# Substitutions in a nanobody designed against ImmR

The target was the HTH-type transcriptional regulator ImmR from *Andreesenia angusta*.

Target sequence: MDIAKRLKEARELKGATQTQVSKDTGINNKTLSGYERKISEPDLETLNTLANYYGVTTDYLLCRTDDPNGEEEIVTIAAHHDGEEFTEEEKKMIEDFKDMVRKMKQKKGQ

Starting nanobody (numbered sequentially, not by an antibody scheme): QVQLVETGGGLVQPGGSLRLSCTASGFTFGLRVMTWYRQAPGKQRELVAVIDSSGDATNYTDSVRGRFTISRDNTKNMVYLQMNSLKPEDTAVYYCNVGNGPSWGQGTQVTVSS

Predicted complex (target, then binder):
């Protein structure tokens, strides 16, 4: 998996054509096609623009994760909010929820 | 610039029902886990319900399981909490949140009183 394939994957998840992306972001259609065919690489500003437009993280586009939004980690990151720890019941609720989501994703991926 | 606006609270009698709504903006709603919290006077804010990005997976605290239902409409960027069989101990300010946690709305007051 590389950035070019990830950019195409993100666009397809959004359900947008290269022409639609070009109209909405101002990135030339041939330039966008070149990114997806590994002819050229986007600079950091362009990468941020595409990540925001596709609704994915830059980490996903840079192949640092396979999770386009990082939401699998959000429940774990929220173990503290307002400086207070979750109770043991809340932690169990969160862990059971995470397990449920993982199992549902595995079924869909089969 | 996450913005969260809770509505639908009010005063109800025990056994009554309310439906809370949360309008969300400033993030890609359809990709995010959403939560409901509540905070009663003098108590810590507590987690009530959670829903995954597609709406297929949910969970609840034991005190509300079977009585409350979390749902979402990704076309409207809204999350809901249907509250049935309300009890006085459900009295609280209710908040929605996105899994990043640092931004909060003003909440909506639910008061269950005879």
């Amino acid at each position: 998996m590389d950035i070019a394939k990830r950019l195409k994957e993100a666009r397809e998840l959004k359900g947008a054509t290269q022409t639609q992306v070009s109209k909405d972001t101002g990135i030339n259609n041939k330039t966008l096609s070149g990114y997806e065919r590994k002819i050229s690489e986007p600079d950091l500003e362009t990468l941020n623009t595409l990540a925001n437009y596709y609704g994915v993280t830059t980490d996903y586009l840079l192949c640092r994760t396979d999770d386009p939004n990082g939401e699998e980690e959000i429940v774990t990151i929220a173990a503290h909010h307002d400086g207070e720890e979750f109770t043991e019941e809340e932690k169990k609720m969160i862990e059971d929820f995470k397990d449920m989501v993982r199992k549902m994703k595995q079924k869909k991926g089969q | 610039q996450v913005q969260l606006v809770e509505t639908g609270g009010g005063l109800v009698q025990p056994g009554g029902s309310l439906r809370l709504s949360c309008t969300a903006s400033g993030f890609t709603f359809g990709l995010r886990v959403m939560t409901w919290y509540r905070q009663a006077p003098g108590k810590q804010r507590e987690l009530v319900a959670v829903i995954d990005s597609s709406g297929d997976a949910t969970n609840y605290t034991d005190s509300v399981r079977g009585r409350f239902t979390i749902s979402r409409d990704n076309t409207k960027n809204m999350v809901y909490l249907q509250m049935n069989s309300l009890k006085p101990e459900d009295t609280a300010v209710y908040y929605c949140n996105v899994g990043n946690g640092p931004s909060w709305g003003q909440g909506t007051q639910v008061t269950v009183s005879s």

All structures and outcomes here were predicted rather than measured, and real binding may differ.

## 1. R32F, V33Y, A57V and N100F

With R32F, V33Y, A57V and N100F, predicted affinity rose over the starting nanobody. In CDR1, Arg32 had only grazed target Ile74, whereas Phe32 lay against Leu13 and Pro68. Tyr33 kept valine's contact with target Phe97 and added Asn69. In CDR2, Val57 extended alanine's contacts with target Phe97 and Met104 to Met100 and Val101. In CDR3, Phe100 replaced a largely unengaged asparagine and met target Phe86, Ile94 and Phe97.

The binder also shifted, bringing its Val2, Thr28 and Leu31 to target Leu13, Glu9 and Asp66, respectively. Covering more nonpolar surface probably helped, although no single substitution could be credited. This became the working design.

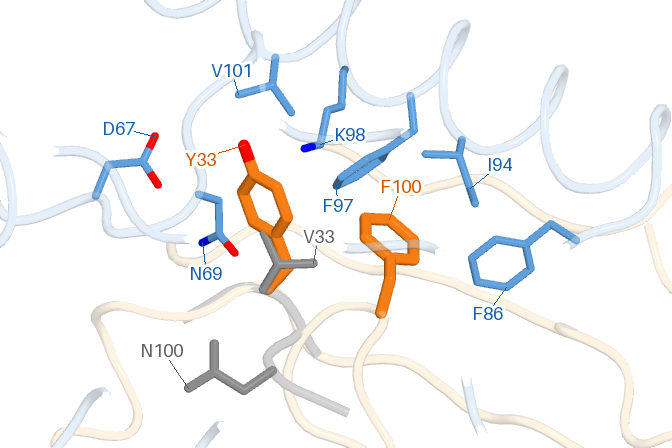
N100F and V33Y near target Asn69, Phe86, Ile94 and Phe97, with the old binder laid onto the new pose, old side chains gray, new ones orange and target residues blue. Dashes in these pictures mark polar contacts in a single prediction; the text counts only contacts that most of the models share.

## 2. T28D, F32Y, Y33E and V57D

The design carrying T28D, F32Y, Y33E and V57D came out far behind in the prediction and was dropped. It could not be placed reliably on the target, so its contacts were unknown. Binder Thr28 had hydrogen-bonded to target Glu9, and the other replaced residues had covered mostly nonpolar surface. Carboxylates plausibly suited neither setting.

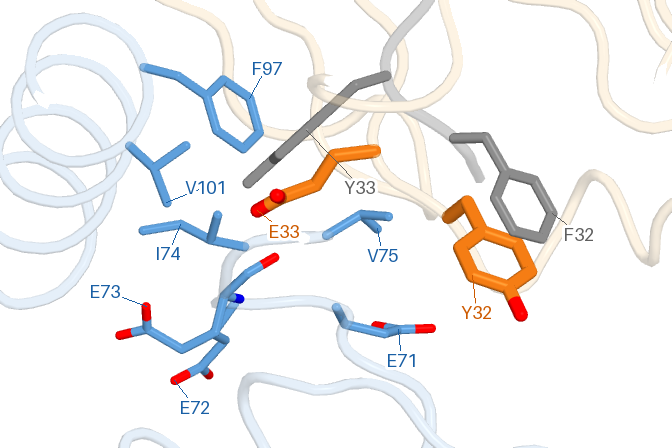
Y33E and F32Y, shown with target Glu73, Ile74, Val75 and Phe97.

## 3. D56S

D56S left predicted affinity about the same and was not adopted. Binder Asp56 had formed a salt bridge with target Lys108, while serine found no stable partner. Binder Phe100 also lost contact with target Phe97. Neither interaction appeared essential in this background.

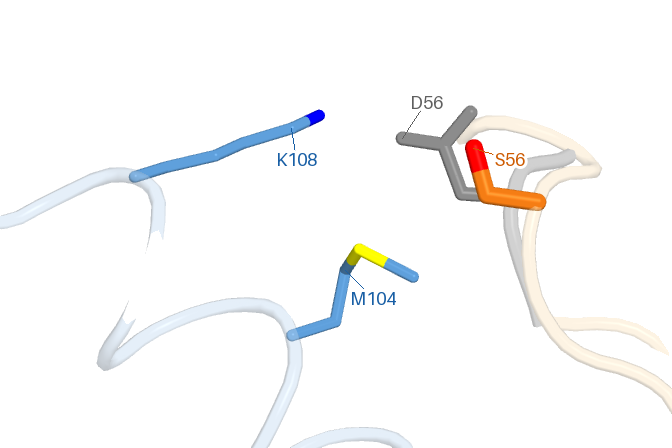
D56S beside target Met104 and Lys108.

## 4. Y33R

Y33R was predicted to weaken binding. Tyr33 had rested against target Asn69 and Phe97, whereas arginine formed a salt bridge with Asp67 and touched Ile74. Binder Phe100 lost target Phe97, and binder Trp104 lost target Glu12 and Leu13. The new charge pair apparently did not make up for the lost packing, and Tyr33 was kept.

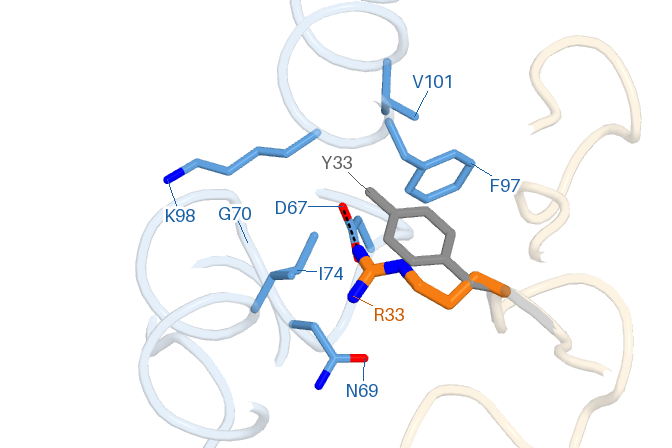
Y33R with target Asp67, Asn69, Ile74 and Phe97.

## 5. L31H

With L31H, the nanobody was predicted to bind much more tightly. Leu31 in CDR1 had lain against target Asp66. Histidine kept that contact and both packed against and hydrogen-bonded to target Tyr60, which binder Phe32 now reached too. Binder Gln44 and Phe100 lost contact with target Glu84 and Phe97, respectively. A compact polar ring probably suited the tyrosine and aspartate better than leucine, whose side chain cannot form hydrogen bonds. L31H joined the working design.

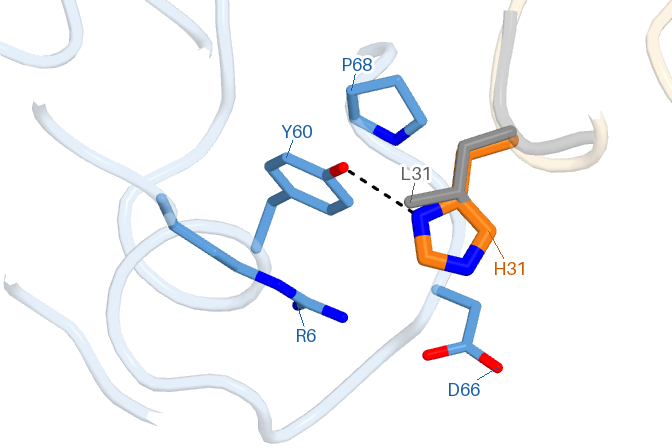
L31H among target Arg6, Tyr60, Asp66 and Pro68.

## 6. H31F

Predicted affinity fell with H31F. Phenylalanine still touched target Asp66 but lost histidine's hydrogen bond and packing with Tyr60, and binder Phe32 also left Tyr60. New contacts from binder Thr28 to target Met1 and from binder Phe100 to target Phe97 did not compensate. An aromatic ring alone seemed insufficient, so His31 stayed.

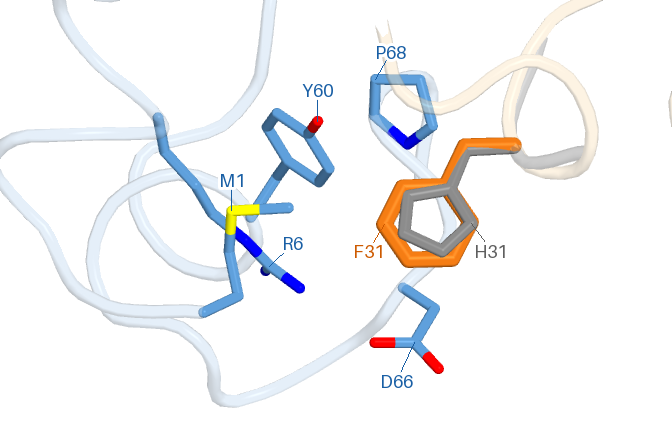
H31F near target Met1, Tyr60 and Asp66.

## 7. T28S, F32W, I51F and G101M

Together, T28S, F32W, I51F and G101M were predicted to weaken binding greatly, and none was kept. Ser28 retained a backbone hydrogen bond to target Glu9 but lacked the one from threonine's side chain. Trp32 exchanged target Glu9 for Val56 while keeping Leu13, Tyr60 and Pro68. Phe51, like isoleucine, scarcely reached the target, and Met101 added a contact with target Leu13 that glycine had lacked.

Binder His31 lost its hold on target Tyr60. The added bulk may have displaced CDR1, but the individual effects could not be separated.

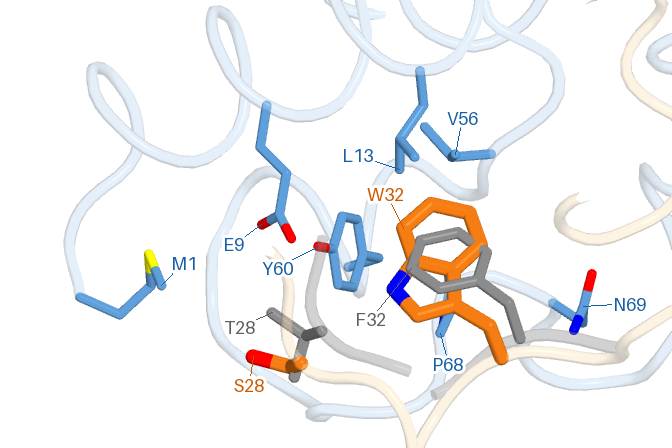
F32W and T28S with target Glu9, Leu13, Val56, Tyr60 and Pro68.

## 8. F27I

F27I came out behind the working design in the prediction. Phe27 had covered target Glu9 and Leu13, whereas isoleucine only brushed Glu12. Binder Thr28 lost its backbone hydrogen bond to target Glu9, and binder His31 parted from target Tyr60. The phenyl ring may therefore have helped seat the rest of CDR1, and it was retained.

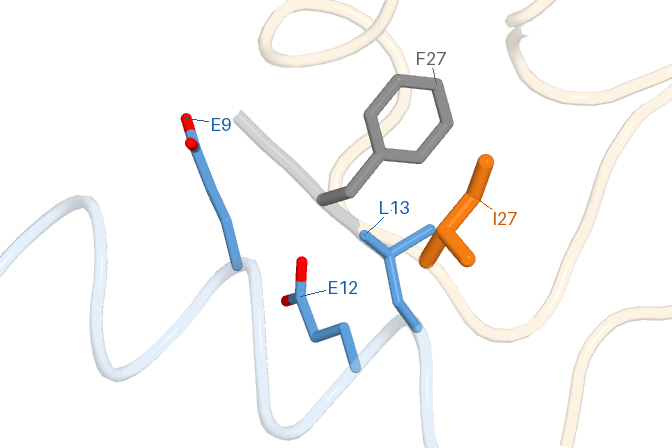
F27I beside target Glu9, Glu12 and Leu13.

## 9. D56S

When D56S was made in the working design that now carried His31, predicted affinity fell sharply. Asp56 had packed against target Met104 and paired with Lys108, while serine hardly reached either. Binder Phe27 lost target Glu9, although binder Gln44 regained target Glu84.

The same substitution had been neutral in design 3. The charge pair may have mattered more once CDR1 engaged target Tyr60, but the contacts did not establish why. Asp56 was kept.

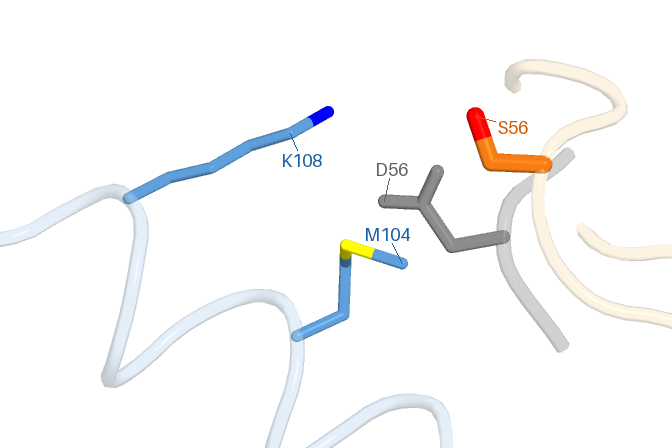
D56S with target Met104 and Lys108.

## 10. H31I

The H31I design was predicted to bind more weakly and was set aside. Isoleucine touched target Tyr60 and Pro68, and its backbone hydrogen-bonded to Asn69, but histidine's hydrogen bond to Tyr60 and contact with Asp66 were gone. Binder Phe32 also lost Tyr60, while binder Gln44 gained target Glu84 and the Glu85 backbone. Nonpolar contact with Tyr60 apparently could not replace the hydrogen bond.

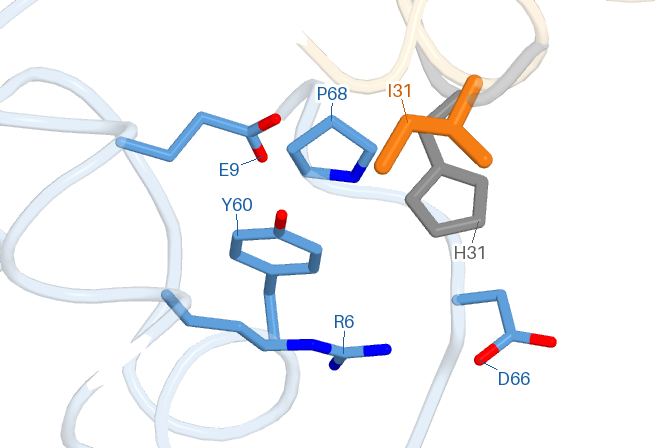
H31I near target Tyr60, Asp66 and Pro68.

## 11. I51L

I51L was predicted to strengthen binding and entered the working design. Both isoleucine and leucine at this CDR2 position made only glancing contact with target Phe97, so the contacts did not explain the gain. An effect on the nanobody's internal packing was one possibility.

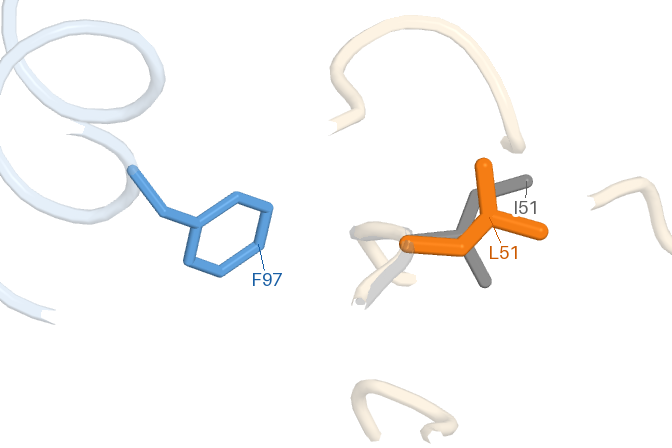
I51L with target Phe97.

## 12. G101S

With G101S, predicted affinity fell. Gly101 in CDR3 had only skimmed target Ala78. Serine added a hydrogen bond to the backbone of target Leu13, but neighboring binder Phe100 lost target Ile77. Glycine's small size or flexibility may have helped position Phe100, and it was retained.

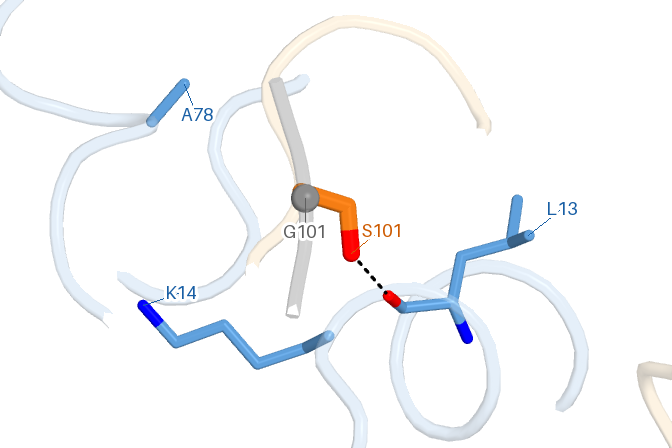
G101S near target Leu13, Lys14 and Ala78.

## 13. D56M

D56M came out far behind in the prediction and was discarded. Methionine lay against target Met104 but could not form aspartate's salt bridge with Lys108. In CDR1, His31 lost its interactions with target Tyr60, and Tyr33 its packing against target Asn69. Together with design 9, this suggested that the negative charge mattered in designs carrying His31.

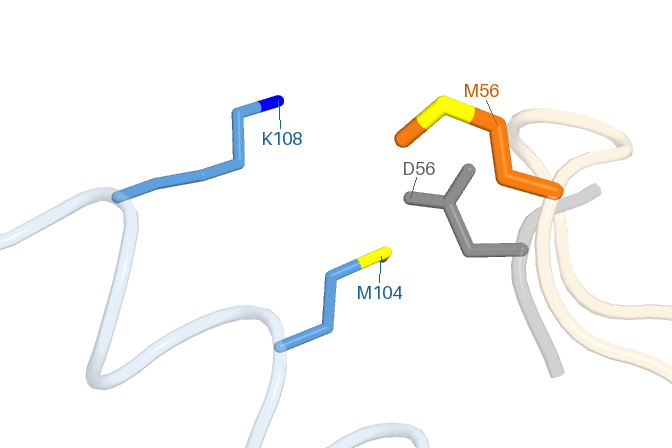
D56M beside target Met104 and Lys108.

## 14. V50P, L51Y, N59G and F100I

Combining V50P, L51Y, N59G and F100I made predicted affinity fall steeply, so the working design stood. No dependable arrangement of the complex emerged. Previously, binder Val50 had touched target Phe97, and binder Leu51 had been peripheral. Binder Asn59 had hydrogen-bonded to the target Met93 backbone while covering Met93, Phe97 and Met100. Binder Phe100 had met target Ile77, Phe86 and Ile94 and shared a backbone hydrogen bond with Ala78.

Proline and glycine may have unsettled the CDR2 strands, and isoleucine may have filled the ring's space poorly, but no cause was isolated.

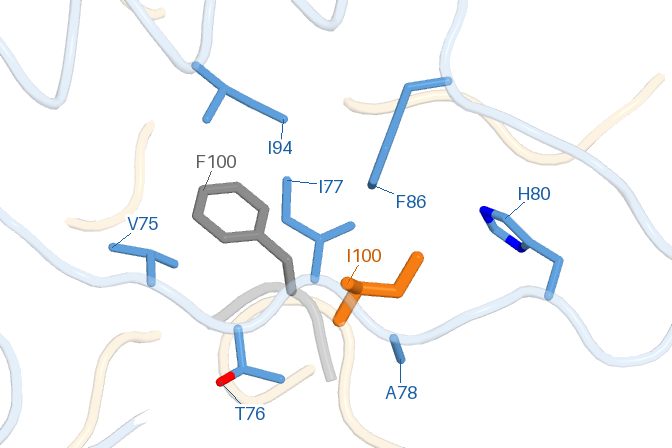
F100I near target Ile77, Ala78, Phe86 and Ile94, with the variant laid onto the earlier design's pose.

## 15. Y33E

Y33E was predicted to weaken binding substantially and was not kept. Tyr33 had hydrogen-bonded to target Asn69 and Glu73 and packed against Asn69, Val75 and Phe97. Glutamate preserved only the Asn69 hydrogen bond and the Phe97 contact. Removing the ring and placing a negative charge near target Glu73 probably both contributed.

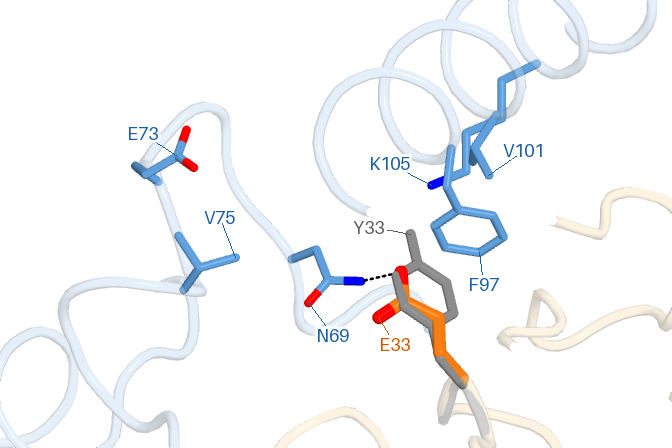
Y33E among target Asn69, Glu73, Val75 and Phe97.

## 16. H31Y

With H31Y, the nanobody was predicted to bind far more weakly. Tyrosine hydrogen-bonded to target Asp66 and lay against Asp66 and Pro68, giving up histidine's interactions with Tyr60. Binder Phe32 lost target Glu9 and Tyr60, and binder Phe100 lost target Ile77, although binder Gln44 gained a hydrogen bond to target Glu84. The longer side chain seemed to offer its polar group in a less useful place, and His31 remained.

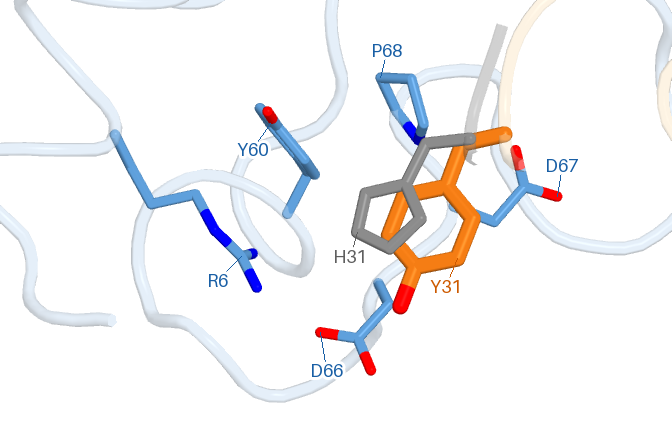
H31Y near target Tyr60, Asp66 and Pro68.

## 17. Y33T, L51I, V57A and P102I

The design with Y33T, L51I, V57A and P102I came out far behind in the prediction and was dropped. Of tyrosine's partners, Thr33 kept only target Phe97, and Ala57 lost target Met100 and Val101. Ile51 remained peripheral but reversed the substitution from design 11. Ile102 met target Pro68 and Asn69 in place of proline's partners, Lys14 and Ala78.

Binder Phe27 and His31 also lost target Glu9 and Tyr60, respectively, and new contacts from binder Asp56, Asp62 and Phe100 did not compensate. Smaller side chains and a repositioned CDR3 may both have contributed.

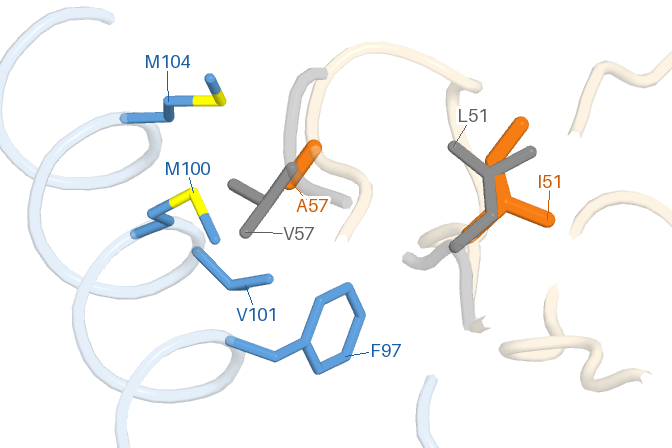
V57A and L51I with target Phe97, Met100, Val101 and Met104.

## 18. G26R

Predicted affinity fell sharply with G26R, and Gly26 was kept. Neither residue made more than marginal contact with target Glu12. However, binder Phe27 lost its packing and binder Thr28 its hydrogen bonds with target Glu9, while binder Tyr33 and Ser53 gained contacts with target Asp67 and Asp66, respectively. Glycine may have permitted a CDR1 backbone shape that arginine disfavored.

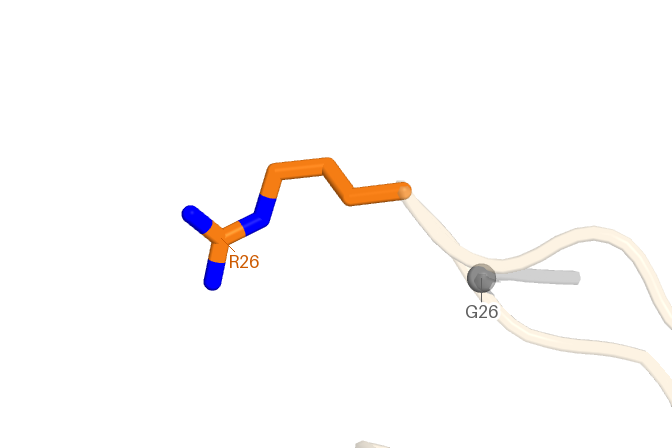
G26R, with no target residue close enough to be drawn.

## The final design and what the predictions favored

Design 11 was the best overall and was predicted to bind much more tightly than the starting nanobody. It carried L31H, R32F, V33Y, I51L, A57V and N100F.

Final sequence: QVQLVETGGGLVQPGGSLRLSCTASGFTFGHFYMTWYRQAPGKQRELVAVLDSSGDVTNYTDSVRGRFTISRDNTKNMVYLQMNSLKPEDTAVYYCNVGFGPSWGQGTQVTVSS

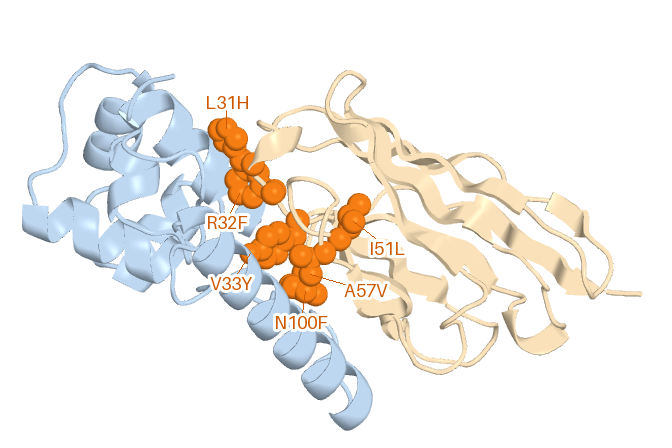
The final complex, with the target pale blue, the binder pale orange and side chains that differ from the start as orange spheres.

The predictions favored a ring-rich CDR1, with Phe27 and Phe32 against target Glu9 and Leu13, and Thr28 hydrogen-bonded to Glu9. At binder position 31, histidine outperformed leucine, isoleucine, phenylalanine and tyrosine, and it alone hydrogen-bonded to target Tyr60. At position 33, tyrosine combined packing against target Val75 and Phe97 with hydrogen bonds to Asn69 and Glu73.

Elsewhere, the favored designs covered nonpolar surface. Binder Leu47, Val50, Val57 and Asn59 lined the target helix from Met93 to Met104, and binder Phe100 met target Ile77, Phe86 and Ile94, although none of these binder positions was varied alone. Aspartate at binder position 56, opposite target Lys108, was strongly preferred once His31 was present. Leucine was preferred at position 51 for no evident interfacial reason.

The predictions argued against charged residues at binder position 33, neutral replacements for Asp56 alongside His31, and side chains in place of Gly26 or Gly101. They also disfavored gaining a salt bridge or hydrogen bond at the expense of established packing, and substitutions that loosened CDR1 from target Glu9 or Tyr60.